The target was a DUF1806 domain-containing protein from Bacillales, possibly one domain of it: MQPIHMEEVQKALNRFTNQDVYLHLETTNGAYASHHNEGFFAAGAYIRNGRIRFSRAKIAGKGPYRVGLKLDFGWVYAEGLTDWEVTDTEQLLLAGHDYEGKLAVALQLSYEPF

The starting design was a 75-residue minibinder: SFYSFLKGQPPSTHMSVRFLVSYAERNGASQKTQRRARREIKQAFRRAGGNTEAFDASVEDLTRKYMDYLKRANQ

The predicted pose of the binder on its target:
């Protein structure tokens, strides 16, 4: 994966609009929060193979970046994104890696389920 | 290919492996070092025996190891 190039990511996001696509979204923020705040504990959440359709996508920020996907009835949102890649199988990978290389957030869009 | 061994793993695991491999390349790791990193990732996968959490933890440790190594090598 390479550091996010916002214009190229925006082009890649736009390829997934107005069609059924598969969303993977995963976050964990417990390890870093626990280190700085002893009252917090590790927590995570994910969506895997969520079939969605969105009409619009936007990447914004100056690093770390944020992405919003506009659904019919709401939004998908991810922030803290630092790195990206388009795979040989046309999956769009967006990830947030911290200063130690630990993955904190993962967003994938694909035309086929995982 | 190198990534085909990740078949059946969640996307977050794919991203973690791809980050480590790409980081080593972009930060001037020798071909020998890059081959060693890929070998250590495959060994971690075999040791995990299908336990995704154990594999993810090993990749996290390998990522810190190679980031520290390459930062020192580039000073």
């Amino acid at each position: 994966m390479q550091p996010i190039h916002m214009e190229e990511v925006q082009k890649a996001l736009n390829r997934f609009t107005n069609q059924d696509v598969y969303l993977h979204l995963e976050t964990t923020n417990g390890a870093y929060a626990s280190h700085h705040n002893e009252g917090f504990f590790a927590a995570g959440a994910y969506i895997r193979n969520g079939r969605i359709r969105f009409s619009r996508a936007k990447i914004a920020g100056k690093g770390p970046y944020r992405v919003g996907l506009k659904l019919d009835f709401g939004w998908v949102y991810a922030e803290g994104l630092t790195d990206w890649e388009v795979t040989d199988t046309e999956q769009l990978l967006l990830a947030g890696h911290d200063y130690e290389g630990k993955l904190a957030v993962a967003l994938q869009l694909s035309y086929e389920p995982f | 290919s190198f990534y085909s061994f990740l078949k059946g793993q969640p996307p977050s695991t794919h991203m973690s492996v791809r980050f480590l491999v790409s980081y080593a390349e972009r930060n001037g790791a020798s071909q020998k070092t890059q081959r060693r990193a890929r070998r250590e990732i495959k060994q971690a996968f075999r040791r995990a025996g299908g336990n995704t959490e154990a594999f993810d933890a090993s990749v996290e440790d390998l990522t810190r190891k190679y980031m520290d190594y390459l930062k020192r090598a580039n000073q």

The site combined target strands, bearing His24, Glu26, Asp83, Glu85, Leu93 to His97 and Ala106 to Gln108, with the N-terminus and the Tyr99 to Leu103 loop. The binder laid helix 1 across the strands and helix 3 against that loop. Every structure, gain and loss described here was computed rather than measured.

## Met15Ile

Versus the starting design, the first parent sequence, Met15Ile was predicted to bind far worse. In helix 1, Met15 had nestled among target Met1, Leu93, Leu94, Ala95, Ala106 and Gln108. Isoleucine reached only Met1 and Leu93, and the binder shifted. A shorter, β-branched side chain probably could not fill this largely hydrophobic patch.

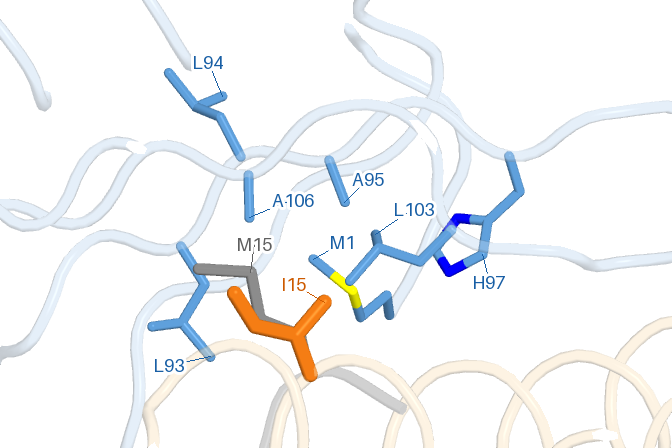
Met15Ile near target Met1, Leu93, Ala95 and Ala106, with the old side chain gray, the new one orange and target residues blue. In every panel, a dashed line is a polar contact in that particular model; the text goes by what most predictions agree on, which may be fewer bonds.

## Ser16Asn

As a result of Ser16Asn, predicted affinity decreased. The binder's serine had only grazed target His97 and Leu103, whereas asparagine rested against Leu103. A polar amide suits leucine poorly, and asparagine is a weak helix former, so either may have contributed.

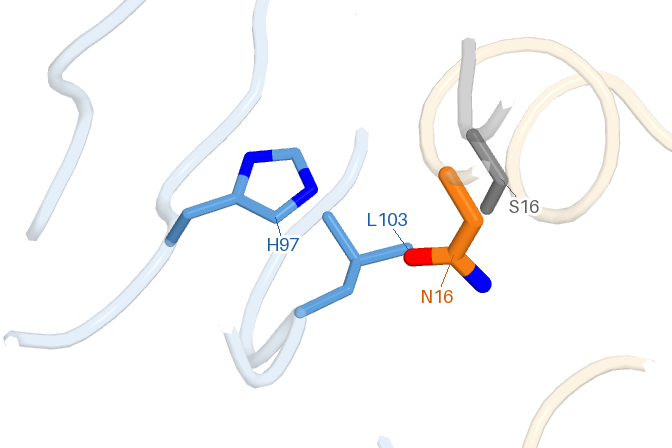
Ser16Asn beside target His97 and Leu103.

## Phe19Tyr + Asn74Gln

With Phe19Tyr + Asn74Gln on the binder, modelled affinity fell sharply, and no reliable complex emerged. Phe19 in helix 1 had lain against target Asp83 and His97, while Asn74 in helix 3 had no lasting contact. Neither substitution could be blamed individually.

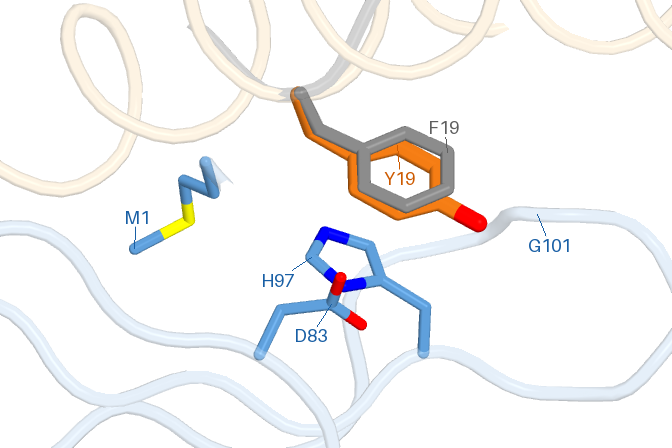
Phe19Tyr among target Met1, Asp83, His97 and Gly101.

## Arg18Gln + Lys71Glu

Taken together, Arg18Gln + Lys71Glu appeared to strongly disfavor predicted binding, leaving the binder's placement uncertain. Arg18 had formed a salt bridge with target Glu85 and a backbone hydrogen bond with Met1; Lys71 had brushed Tyr99. Neutral glutamine cannot keep that bridge, though the charge reversal at 71 may also have mattered.

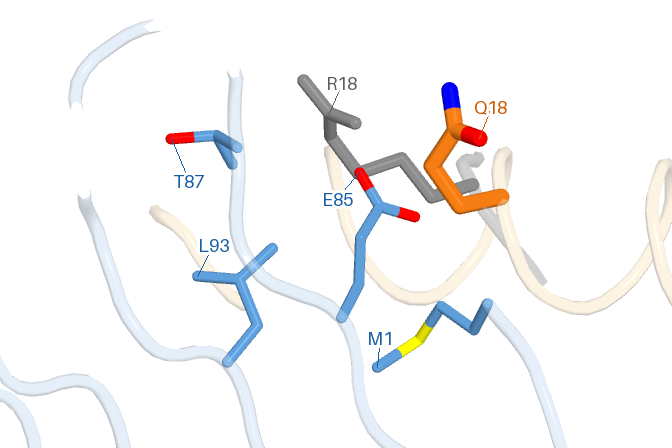
Arg18Gln near target Met1, Glu85, Thr87 and Leu93.

## Pro10Tyr

Predicted binding with Pro10Tyr worsened greatly, with no well-defined docking. Pro10, in the loop before helix 1, had leaned on target Arg48 and Phe114. Tyrosine may have been too bulky, or the loop may have needed proline's rigidity.

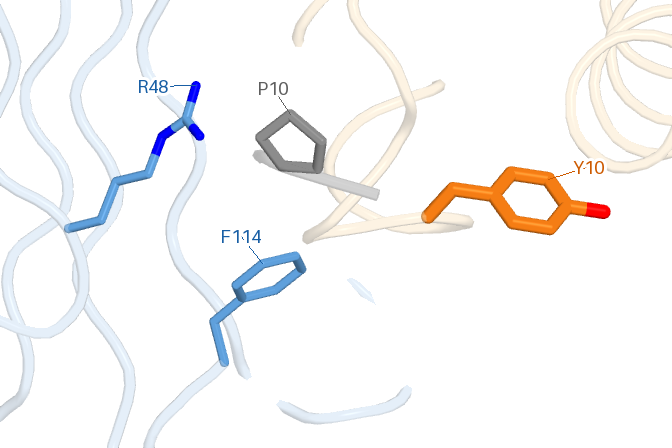
Pro10Tyr, laid onto the parent's pose, beside target Arg48 and Phe114.

## Pro11Tyr + Met67Lys

According to the prediction, Pro11Tyr + Met67Lys made the binder much worse at holding the target, and it found no settled position. Pro11 had fitted against target His24, Gln108 and Phe114, and Met67 against Glu100 and Gly101. Both helices were altered at the interface, so either could have been responsible.

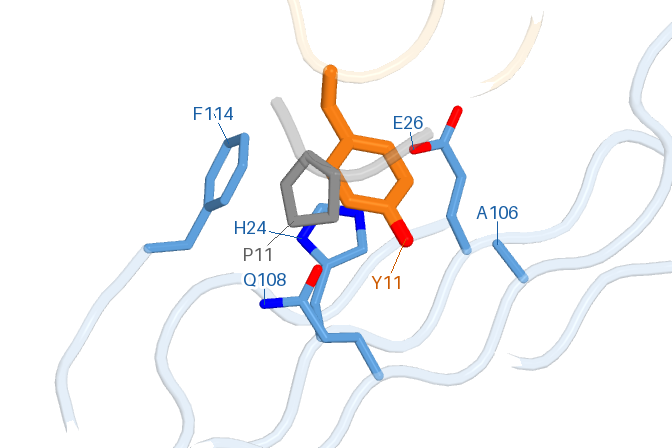
Pro11Tyr near target His24, Glu26, Gln108 and Phe114.

## Ser16Arg + Lys71Arg

Versus the parent sequence, Ser16Arg + Lys71Arg was predicted to bind better, and both were carried forward. Arg16 lay against target Leu103, plausibly using its aliphatic stem. Where Lys71 had only skimmed Tyr99, Arg71 pressed against it and hydrogen-bonded to its backbone. Binder Glu60 gained a hydrogen bond to the Leu103 backbone, while Arg18 traded its backbone bond to Met1 for packing. A closer grip on the target loop may explain the gain, which belonged to the pair.

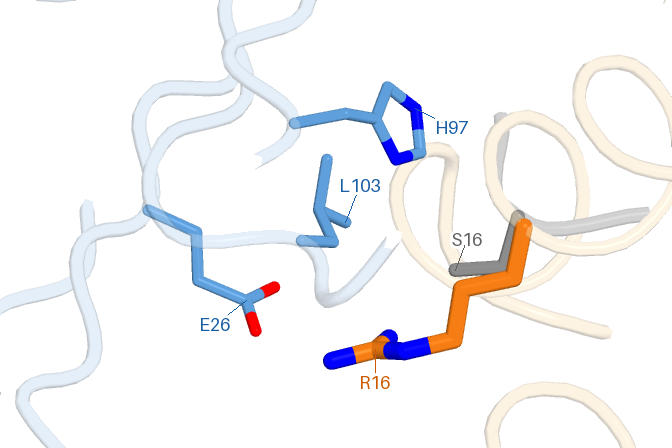
Ser16Arg near target Glu26, His97 and Leu103.

## Arg16Val + Arg71Ala

As a result of Arg16Val + Arg71Ala, expected affinity dropped steeply, and the model could not place the binder with confidence. The long side chains that had reached target Leu103 and Tyr99 were both shortened, presumably loosening the hold on that loop.

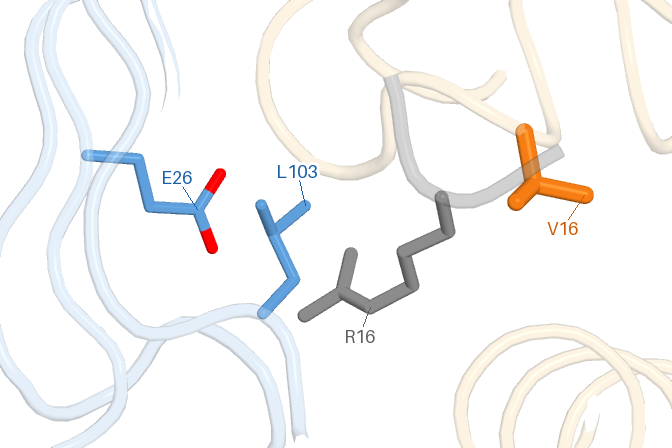
Arg16Val near target Glu26 and Leu103.

## Phe19Arg + Glu60Gln

With Phe19Arg + Glu60Gln on the binder, computed affinity fell far below the parent's. Arg19 kept target His97 but lost Asp83, forming no salt bridge despite the opposite charges. Gln60 preserved the contacts with Lys102 and the Leu103 backbone and added Tyr32, while binder Arg64 left Glu100. Losing the aromatic ring was a plausible cause, but so was removing a negative charge beside Lys102.

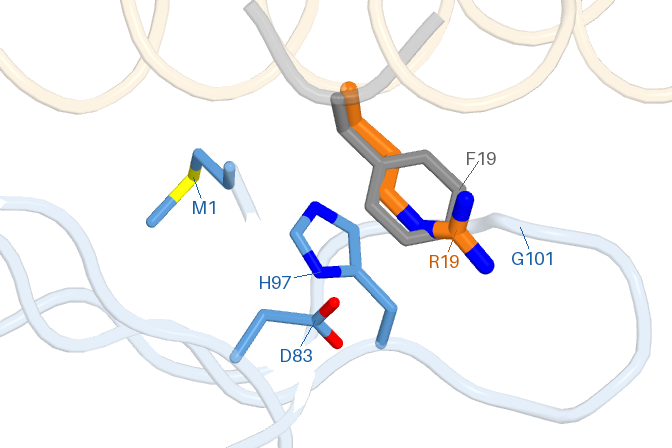
Phe19Arg among target Met1, Asp83, His97 and Gly101.

## Phe19Tyr + Glu60Asp

Taken together, Phe19Tyr + Glu60Asp appeared binding-neutral in the prediction, and the parent sequence was retained. Tyr19 kept target Asp83 and His97 and added Met1. The shorter Asp60 stayed against Lys102 but lost the hydrogen bond to Leu103. Tyrosine thus seemed tolerable here, unlike in its earlier pairing on a different parent, although opposing effects may have cancelled.

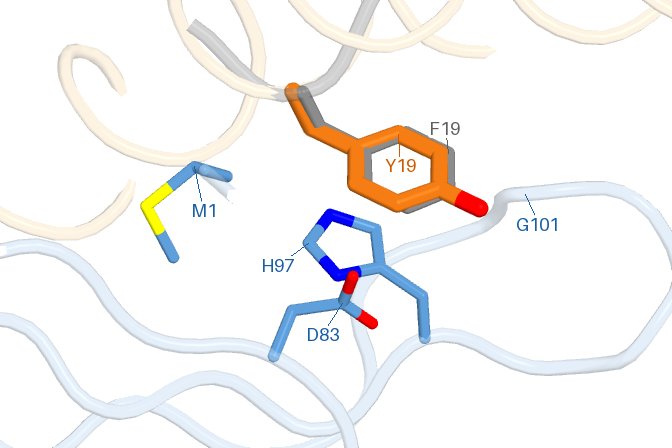
Phe19Tyr beside target Met1, Asp83, His97 and Gly101.

## Arg16Asp

Modelled binding with Arg16Asp worsened severely. Aspartate gained a hydrogen bond to target His97 but gave up Leu103. Binder Arg18, Glu60 and Arg64 also lost contacts with Met1, Leu103 and Glu100, respectively. A short, negative side chain probably suited neither the leucine nor nearby target Glu26.

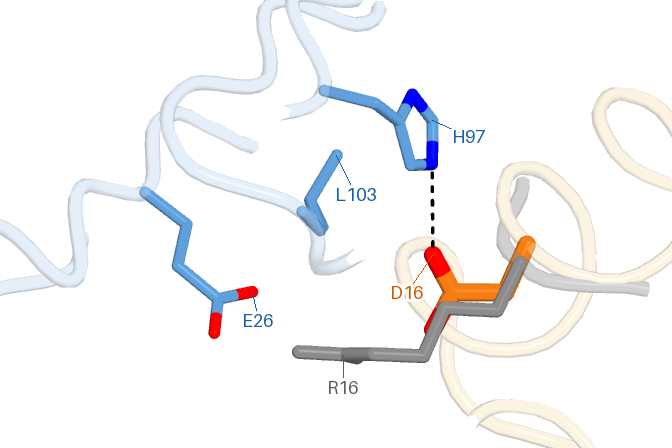
Arg16Asp near target Glu26, His97 and Leu103.

## Ser22Gly

According to the prediction, Ser22Gly made the binder better at holding the target, and it joined the parent sequence. Serine had touched target Met1 and hydrogen-bonded to its backbone; glycine hardly reached it. However, binder Arg18 recovered its backbone bond to Met1, and Arg64 exchanged packing for a salt bridge with Glu100, while Pro10 lost Phe114. Removing the side chain may have let the target's N-terminus settle more comfortably against helix 1.

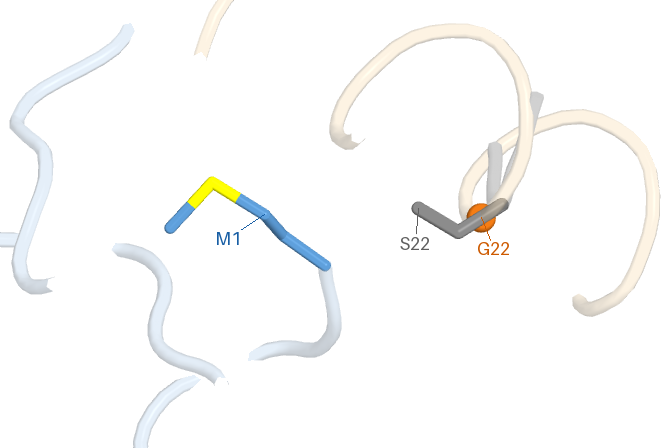
Ser22Gly beside target Met1.

## Ala24Val + Thr52Val

Versus the parent sequence, Ala24Val + Thr52Val was predicted to bind worse. Neither position, in helices 1 and 3 respectively, held a persistent target contact before or after. Binder Arg26 gained a salt bridge with target Asp83, but Met15 lost Gln108 and Arg64 lost its bridge to Glu100. Any effect was presumably indirect, perhaps through helix packing.

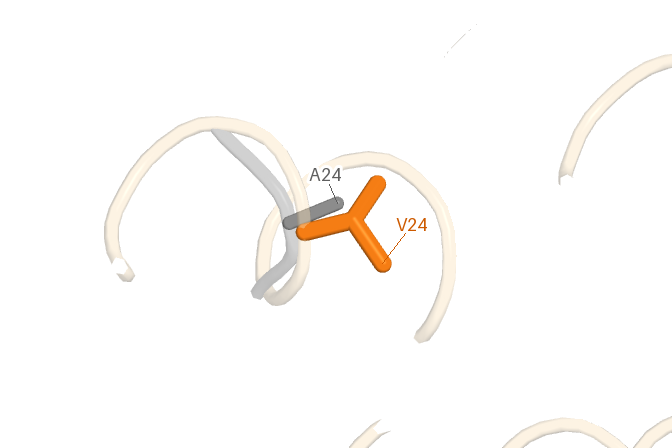
Ala24Val, with no target residue close enough to be drawn.

## Arg16Phe + Phe19Met

As a result of Arg16Phe + Phe19Met, predicted affinity decreased drastically, without a dependable binding geometry. Arg16 had covered target Leu103, and Phe19 had met Asp83, His97 and Gly101. Both replacements were hydrophobic, suggesting that hydrophobicity alone could not stand in for the original shapes and charge.

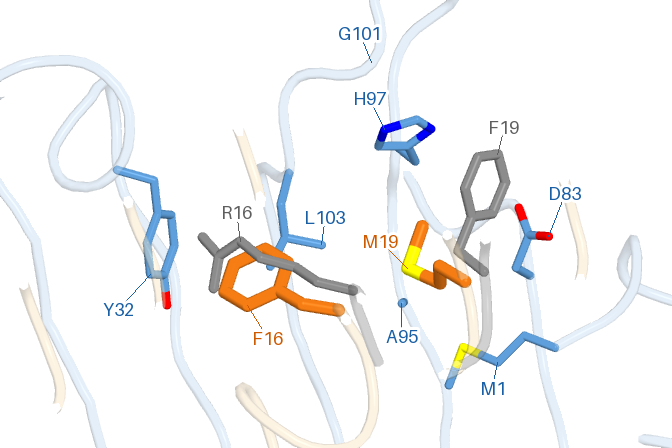
Arg16Phe + Phe19Met near target Asp83, His97, Gly101 and Leu103.

## Ser12Thr + Arg16Pro

With Ser12Thr + Arg16Pro on the binder, expected affinity plunged, and no convincing complex formed. Ser12 had hydrogen-bonded to target Glu26, and Arg16 had contacted Leu103. Proline lacks a backbone NH and likely distorted helix 1, although threonine's share remained unknown.

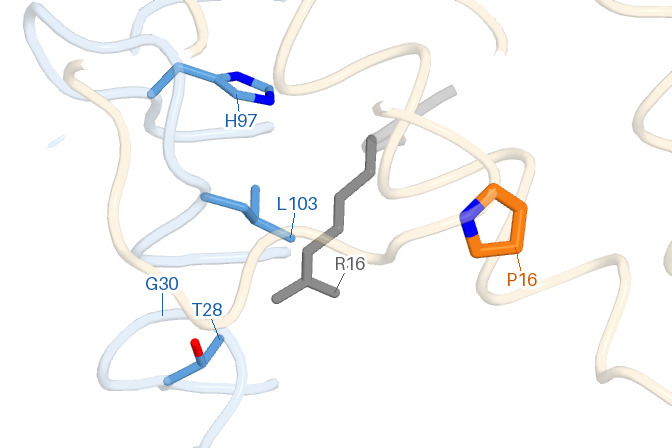
Arg16Pro, laid onto the parent's pose, near target Thr28, His97 and Leu103.

## Phe19Trp

Taken on its own, Phe19Trp appeared to disfavor predicted binding. Tryptophan kept the packing against target Asp83, His97 and Gly101 and added hydrogen bonds to Asp83 and His97. Binder Pro10 regained Phe114 and Arg26 bridged to Asp83, but Arg71 lost its hydrogen bond to Tyr99. The larger ring may have nudged the target loop; the contacts alone did not explain the decline.

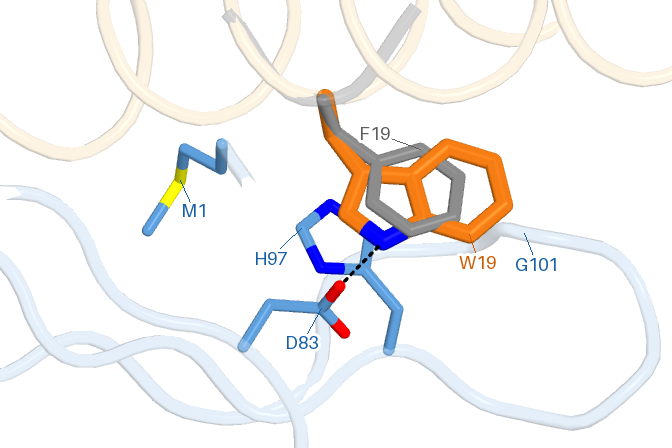
Phe19Trp among target Met1, Asp83, His97 and Gly101.

## What this target wanted

The best design carried Ser16Arg + Ser22Gly + Lys71Arg and was predicted to bind far better than the start, with a confidently modelled interface: SFYSFLKGQPPSTHMRVRFLVGYAERNGASQKTQRRARREIKQAFRRAGGNTEAFDASVEDLTRKYMDYLRRANQ

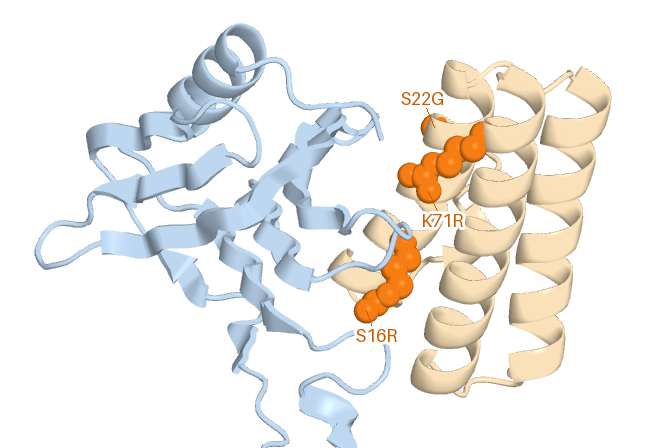
The final complex, with the target pale blue, the binder pale orange and side chains that differ from the start as orange spheres.

On binder helix 1, the predictions favored long, flexible Met15 on the patch around target Leu93, Ala95 and Ala106, Arg16 over Leu103, a phenylalanine-sized ring at 19 against Asp83 and His97, and glycine at 22 beside Met1. Pro10 was worth keeping against target Arg48. Binder Pro11, Ser12 and Arg18 also carried the interface, the latter two pairing with target Glu26 and Glu85, though none was substituted alone.

On helix 3, the favored design held the target loop through Glu60 at Lys102 and Leu103, Thr63 and Met67 near Gly101, Arg64 at Glu100 and Arg71 at Tyr99. The evidence for individual side chains there was less direct.

The predictions argued against tyrosine at binder position 10, isoleucine at 15, asparagine or aspartate at 16, and tryptophan at 19. Extra hydrogen bonds at a substituted position were no guarantee of improvement: what the predictions favored was side chains that fitted while preserving the contacts of both helices.